This site on an ABM domain-containing protein from the Chryseobacterium group poses a mixed chemical problem. A binder has to satisfy the backbone of a strand, cover the hydrophobic side chains beside it, and accommodate charges on the neighbouring helical surface and loop.

Target sequence: MNIYLSAVFHIKENSMMDAIELLKKLVIETRREKGCIQYDLYEDNRNKGVFFIHENWESNEDLHNHQVSDHMMKFREAIVSLTENPTLVYAGNKLF

Starting minibinder, 63 residues: MTKWYRTENGHLIVETEDGKKYQAFAMYDPDNKLVSYVYVNGYKYTFSDDEDGNLQAEIEPVK

A model of the two together, with the target as the first chain:
């Protein structure tokens, strides 16, 4: 059963260029993973420093493998100094 | 020794002995309670507050 996530990042104003580069690398690496159906990066058009990723995974096992991967661990480390507020992840059902 | 803490901005961090810091991400659980978690070095850290408002972590090995 497909898994749908949206992750919302709140980036410090003085870290936006570094964060965009880091987020783009995350997207590129994640799209290579087994079971990654969608992994797209967006910048909010009204709130500076707000970025979000829409994710679709083929299975819970594939999502789990992503969450424990080396590149995801490195991302969690690298993003610490760039975020203003806690990162919030929404998990949902596709209605339409 | 690995430690965990909440920052002034509300981030939940796992800090390993070598000084590396890993950010936990927050997610709503099935009971609509906000839960934060992170995977570090083969362990899953799941954070909550106890009855007194003190931060606690459930730590379990990852397969």

Every structure and outcome here is a computed view of the interface, not a laboratory measurement. In what follows, F9 and residues numbered above 63 belong to the target, and all others to the binder.

## Candidate 1

Q: Were the binder to carry Y22F, how would it fare against the starting design?

A: Likely better. Either ring on strand 3 rests against target M73 and E77, so the hydroxyl seems dispensable. Binder H11 loses a hydrogen bond to the T83 backbone, and the contacts leave the gain unexplained. This becomes the working design.

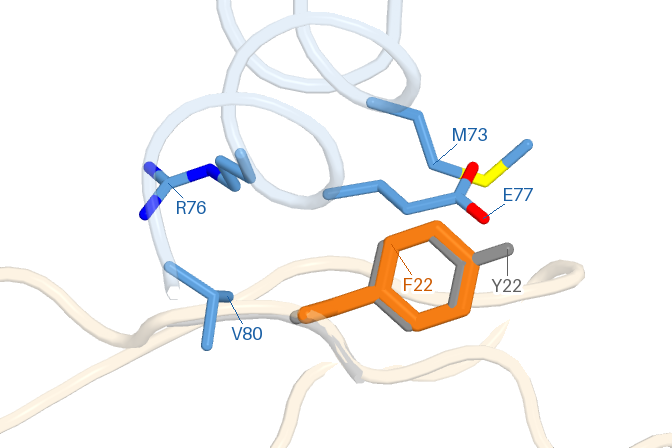
Y22F, with the old side chain gray, the new one orange, and target M73, R76, E77 and V80 blue. The close-ups each come from a single predicted structure, whose polar contacts are dashed; the text follows the consensus of the predictions, so the two can differ.

## Candidate 2

Q: Would swapping the working design for the K21I variant improve binding?

A: No, a setback is predicted. The strand 3 lysine only grazes target R76, E77 and V80, yet with isoleucine the binder cannot be placed reliably.

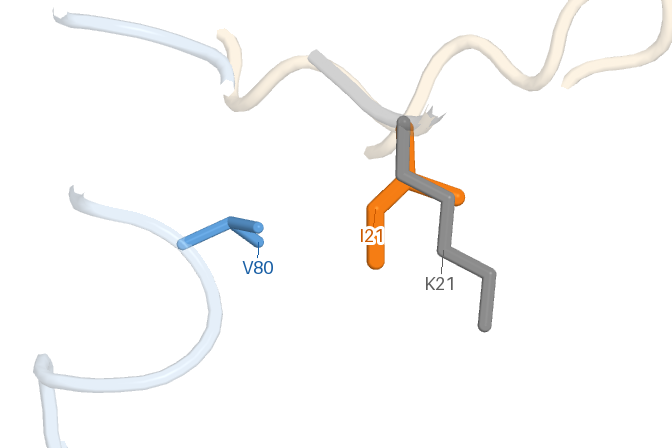
K21I beside target V80.

## Candidate 3

Q: How does M27L with Y39R stack up against the working design?

A: Far behind it, as modelled. M27 on strand 4 meets target V89 and A91, while Y39 on strand 5 covers H64, Q67 and V68 and hydrogen-bonds to Q67. The variant has no dependable placement, and either replacement could be responsible.

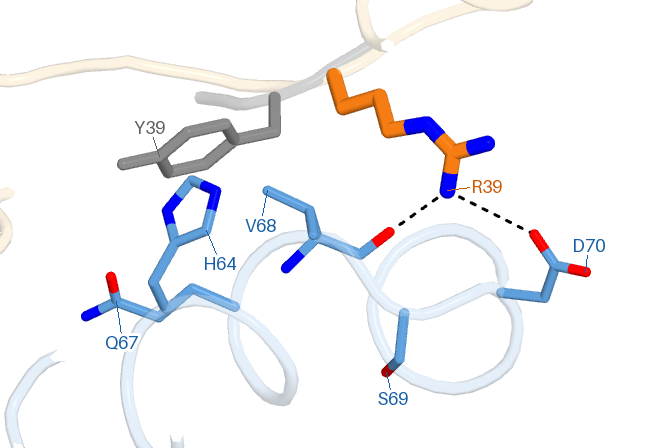
Y39R near target H64, Q67 and V68.

## Candidate 4

Q: Would K20G with N41D hurt how the binder sticks?

A: Yes, it is predicted to hurt badly. K20 on strand 3 lies against target E77, and loop residue N41 brushes M73. The new arrangement is uncertain, but losing positive charge near E77 or loosening a strand with glycine could contribute.

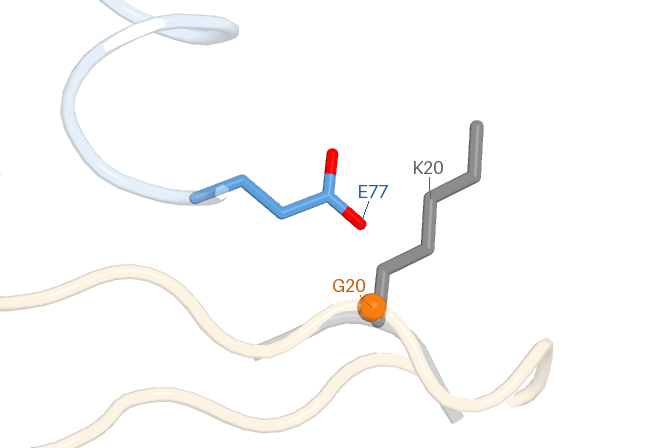
K20G beside target E77.

## Candidate 5

Q: Is K20E with Y39W deleterious to binding?

A: Yes, it is computed to be deleterious. Glutamate replaces lysine beside target E77, bringing like charges together. Tryptophan still covers Q67 and V68 but loses tyrosine's H64 contact and hydrogen bond to Q67. Both changes plausibly carry a cost.

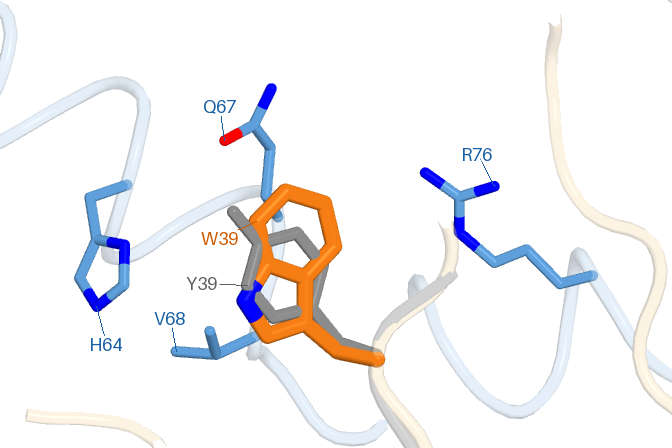
Y39W among target H64, Q67, V68 and R76.

## Candidate 6

Q: Were the binder to carry H11Q and V38T, how would it fare?

A: Likely far better than the working design. On strand 2, glutamine hydrogen-bonds to the target's T83 backbone, where histidine reached the side chain, and extends the packing from N85 and P86 to T83 and E84. On strand 5, threonine is similar in size to valine, but its hydroxyl hydrogen-bonds to R76, which valine merely touched.

Binder F22 and Y39 also gain contacts with R76, while Q23 gives up hydrogen bonds to R76 and T83, and F25 leaves target F9. Neither replacement can be credited alone, and both carry forward.

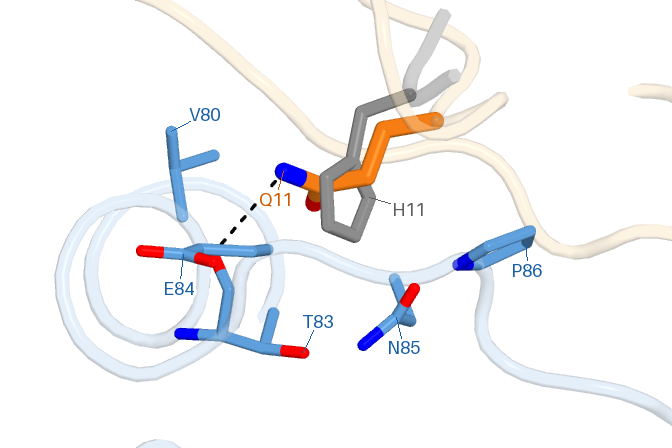
H11Q beside target T83, E84, N85 and P86.

## Candidate 7

Q: Would switching to A26V with M27Q improve binding?

A: No, a setback is expected. On strand 4, valine keeps alanine's backbone hydrogen bonds to target T87 and V89 and adds contact with P86 and L88. Glutamine only skims V89, so losing methionine's hydrophobic packing there may outweigh the addition.

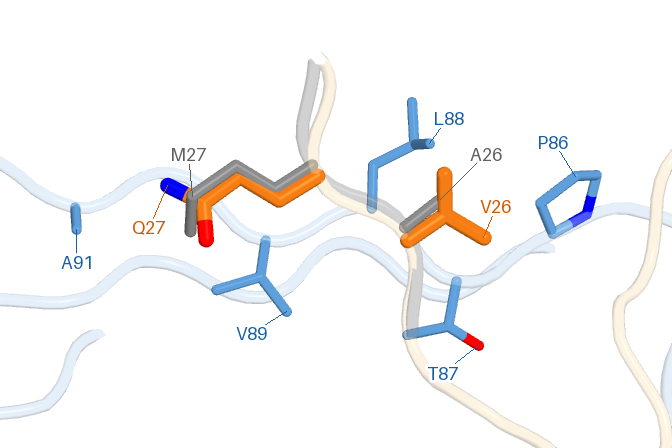
A26V and M27Q along target P86, T87, L88 and V89.

## Candidate 8

Q: How does K21Y compare with the working design?

A: It is predicted to fall far behind. The lysine now leans on target V80, and the tyrosine variant finds no convincing fit. Since isoleucine also loses ground, this position may need lysine's flexibility or charge.

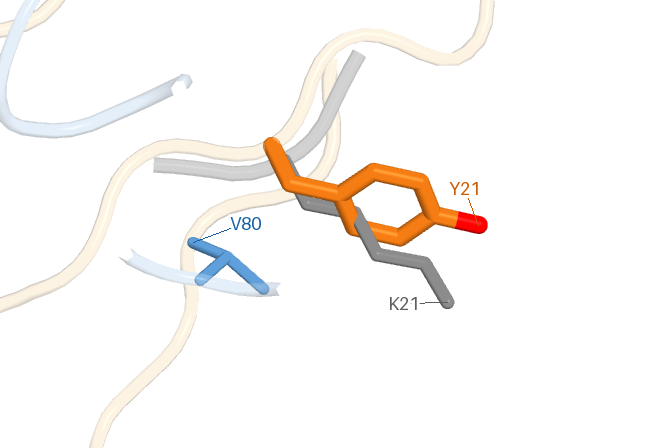
K21Y laid onto the earlier design's pose, near target V80.

## Candidate 9

Q: Would K33R with N41K hurt the binder's hold?

A: No, it is actually predicted to help. Position 33 on strand 5 makes no lasting target contact with either residue, and position 41 still only brushes M73. Binder F25 gains contact with F75 as Q11 loses its packing against T83, but no direct cause is evident. Both replacements join the working design.

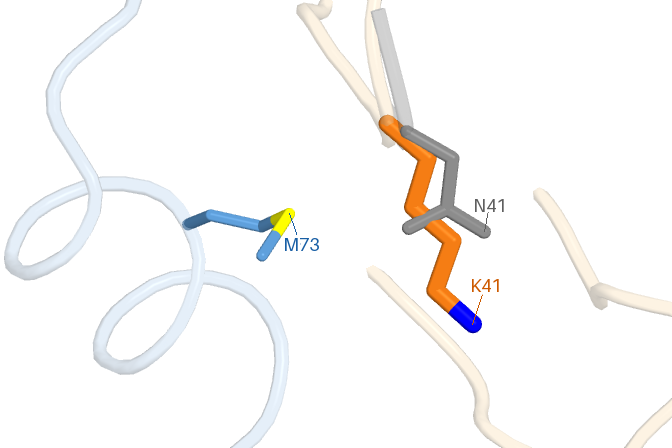
N41K near target M73.

## Candidate 10

Q: Is T7D with Q11H deleterious?

A: Yes, severely so in the prediction. T7 on strand 1 has no consistent target contact, whereas Q11 lies along E84, N85 and P86. The variant cannot be positioned with confidence. Earlier designs accommodate histidine, so its return may not be the whole explanation.

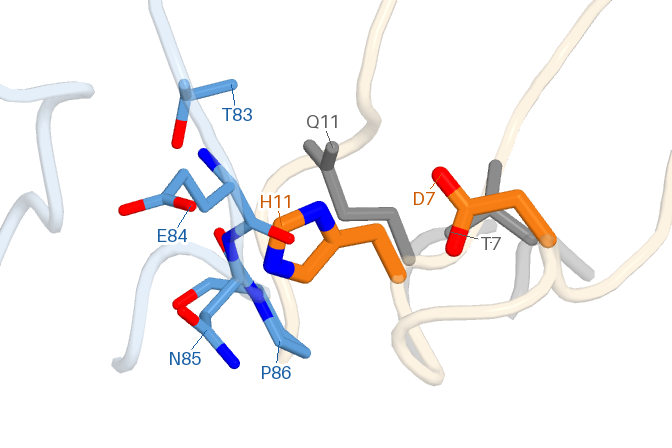
Q11H and T7D laid onto the earlier design's pose, with target T83, E84, N85 and P86.

## Candidate 11

Q: Were the binder to carry N9K, how would it fare?

A: Likely far worse than the working design. This loop asparagine hydrogen-bonds to the target's E84 backbone and nestles against E84 and N85. Lysine forms a salt bridge with E84 but loses the backbone bond and the N85 contact. The hydrogen bond to Q67 also passes from binder Y39 to Y37. A flexible charge pair may be a poor substitute for asparagine's close fit.

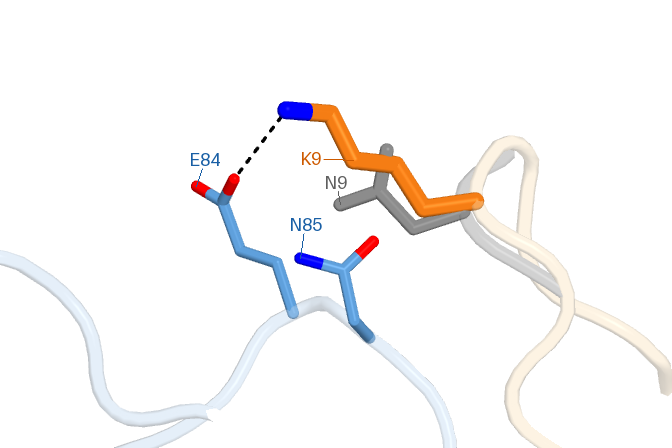
N9K beside target E84 and N85.

## Candidate 12

Q: Would adopting N9K together with A26V improve on the working design?

A: No, the modelled result is a setback. Lysine again trades the E84 backbone bond for a salt bridge, while valine adds contact with P86 and L88. The decline is milder than with N9K alone, so valine may partly compensate here.

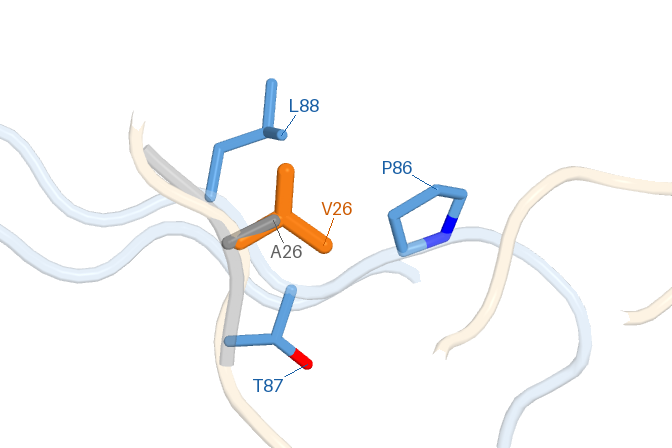
A26V beside target P86, T87 and L88.

## Candidate 13

Q: How does A26V with M27Q stack up now that the working design includes R33 and K41?

A: Behind it again, by prediction. Valine reaches target P86 and L88, but glutamine gives up most of methionine's contact with V89. Binder Y39 also loses its Q67 hydrogen bond and its packing against R76.

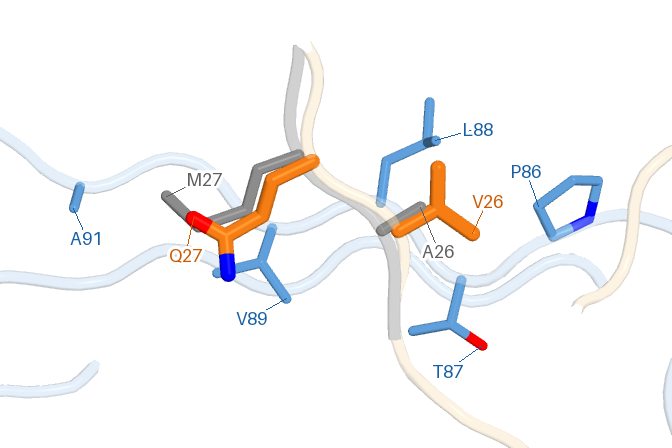
A26V and M27Q with target P86, L88, V89 and A91.

## Candidate 14

Q: Would A26V with K63Q hurt binding?

A: Yes, it is expected to hurt. The binder's last residue hardly reaches target H64 in either form. Valine again adds P86 and L88, and Y39 suffers the same losses as in candidate 13. Extra bulk at the paired strands may shift the binder, though A26V is not tested alone.

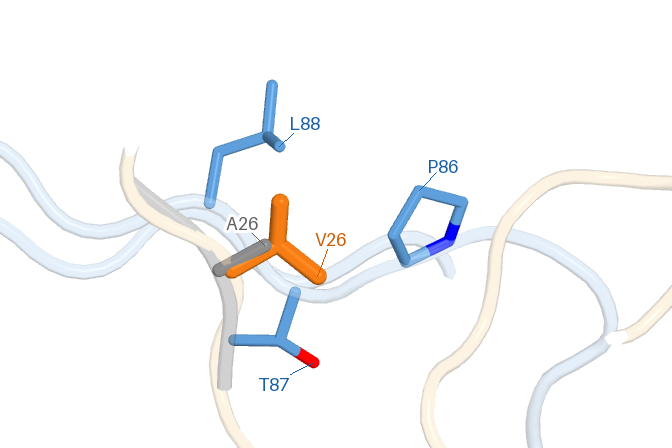
A26V against target P86, T87 and L88.

## Candidate 15

Q: Is Y28P deleterious to binding?

A: Yes, it is predicted to be. Tyrosine on strand 4 rests on target L88, whereas proline meets Y90, and neighbouring M27 loses V89. Proline restricts the backbone and lacks an amide hydrogen, so it may distort the strand.

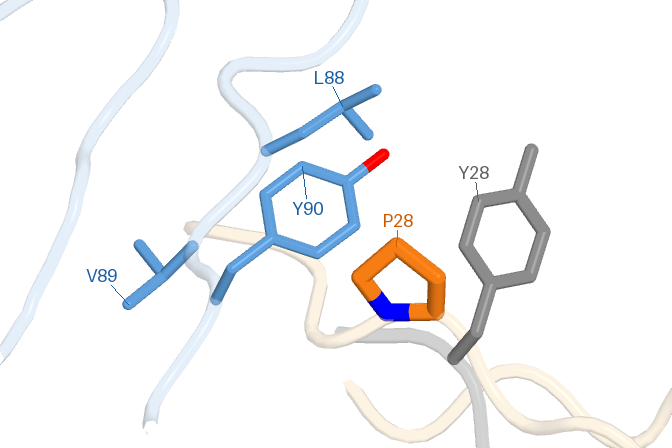
Y28P near target L88, V89 and Y90.

## Candidate 16

Q: Were the binder to carry M27L and L34M, how would it fare?

A: Likely far worse than the working design. Position 27 still meets target V89, and position 34 on strand 5 still only grazes L88, so the contacts do not explain the drop. Both candidates containing M27L fare very poorly, which casts suspicion on it without isolating it.

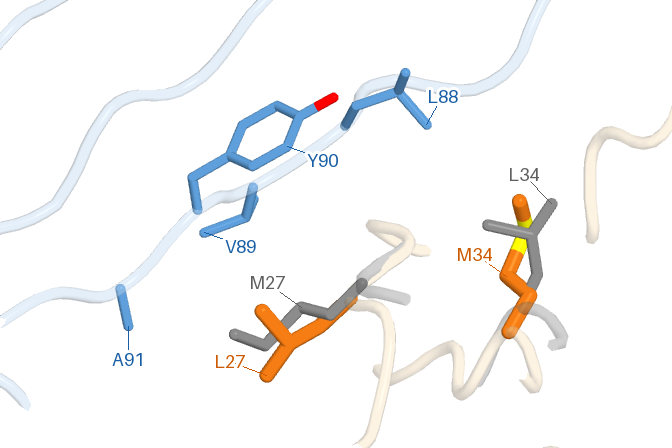
M27L and L34M with target L88, V89, Y90 and A91.

## What the target wants

The best design overall is candidate 9, carrying H11Q, Y22F, K33R, V38T and N41K. It is predicted to bind far better than the start, with a confidently modelled interface.

Final sequence: MTKWYRTENGQLIVETEDGKKFQAFAMYDPDNRLVSYTYVKGYKYTFSDDEDGNLQAEIEPVK

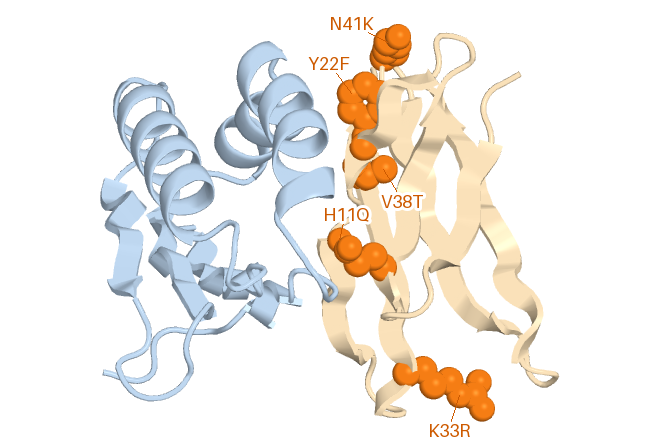
The final complex, with the target pale blue, the binder pale orange, and side chains that differ from the start as orange spheres.

The predictions favor a binder whose strand 4 pairs with target T87 and V89 through the backbone of A26. Hydrophobic side chains flank this pairing: F25 sits among target F9, M72, F75, T87 and V89, M27 against V89, and Y28 against L88.

Along the helical surface, they favor phenylalanine at 22, lysines at 20 and 21 beside E77 and V80, and a tyrosine at 39 that both packs and hydrogen-bonds. Uncharged polar side chains suit the other key positions: asparagine at 9, glutamine at 23 for T87, and, as a pair, glutamine at 11 against the target loop and threonine at 38 for R76.

They disfavor lysine at 9, isoleucine or tyrosine at 21, and proline at 28. Less certainly, since these replacements come with others, they discourage negative charge near E77, valine at 26, and replacing M27 or Y39. An added contact or salt bridge does not by itself improve predicted binding when existing interactions are lost with it.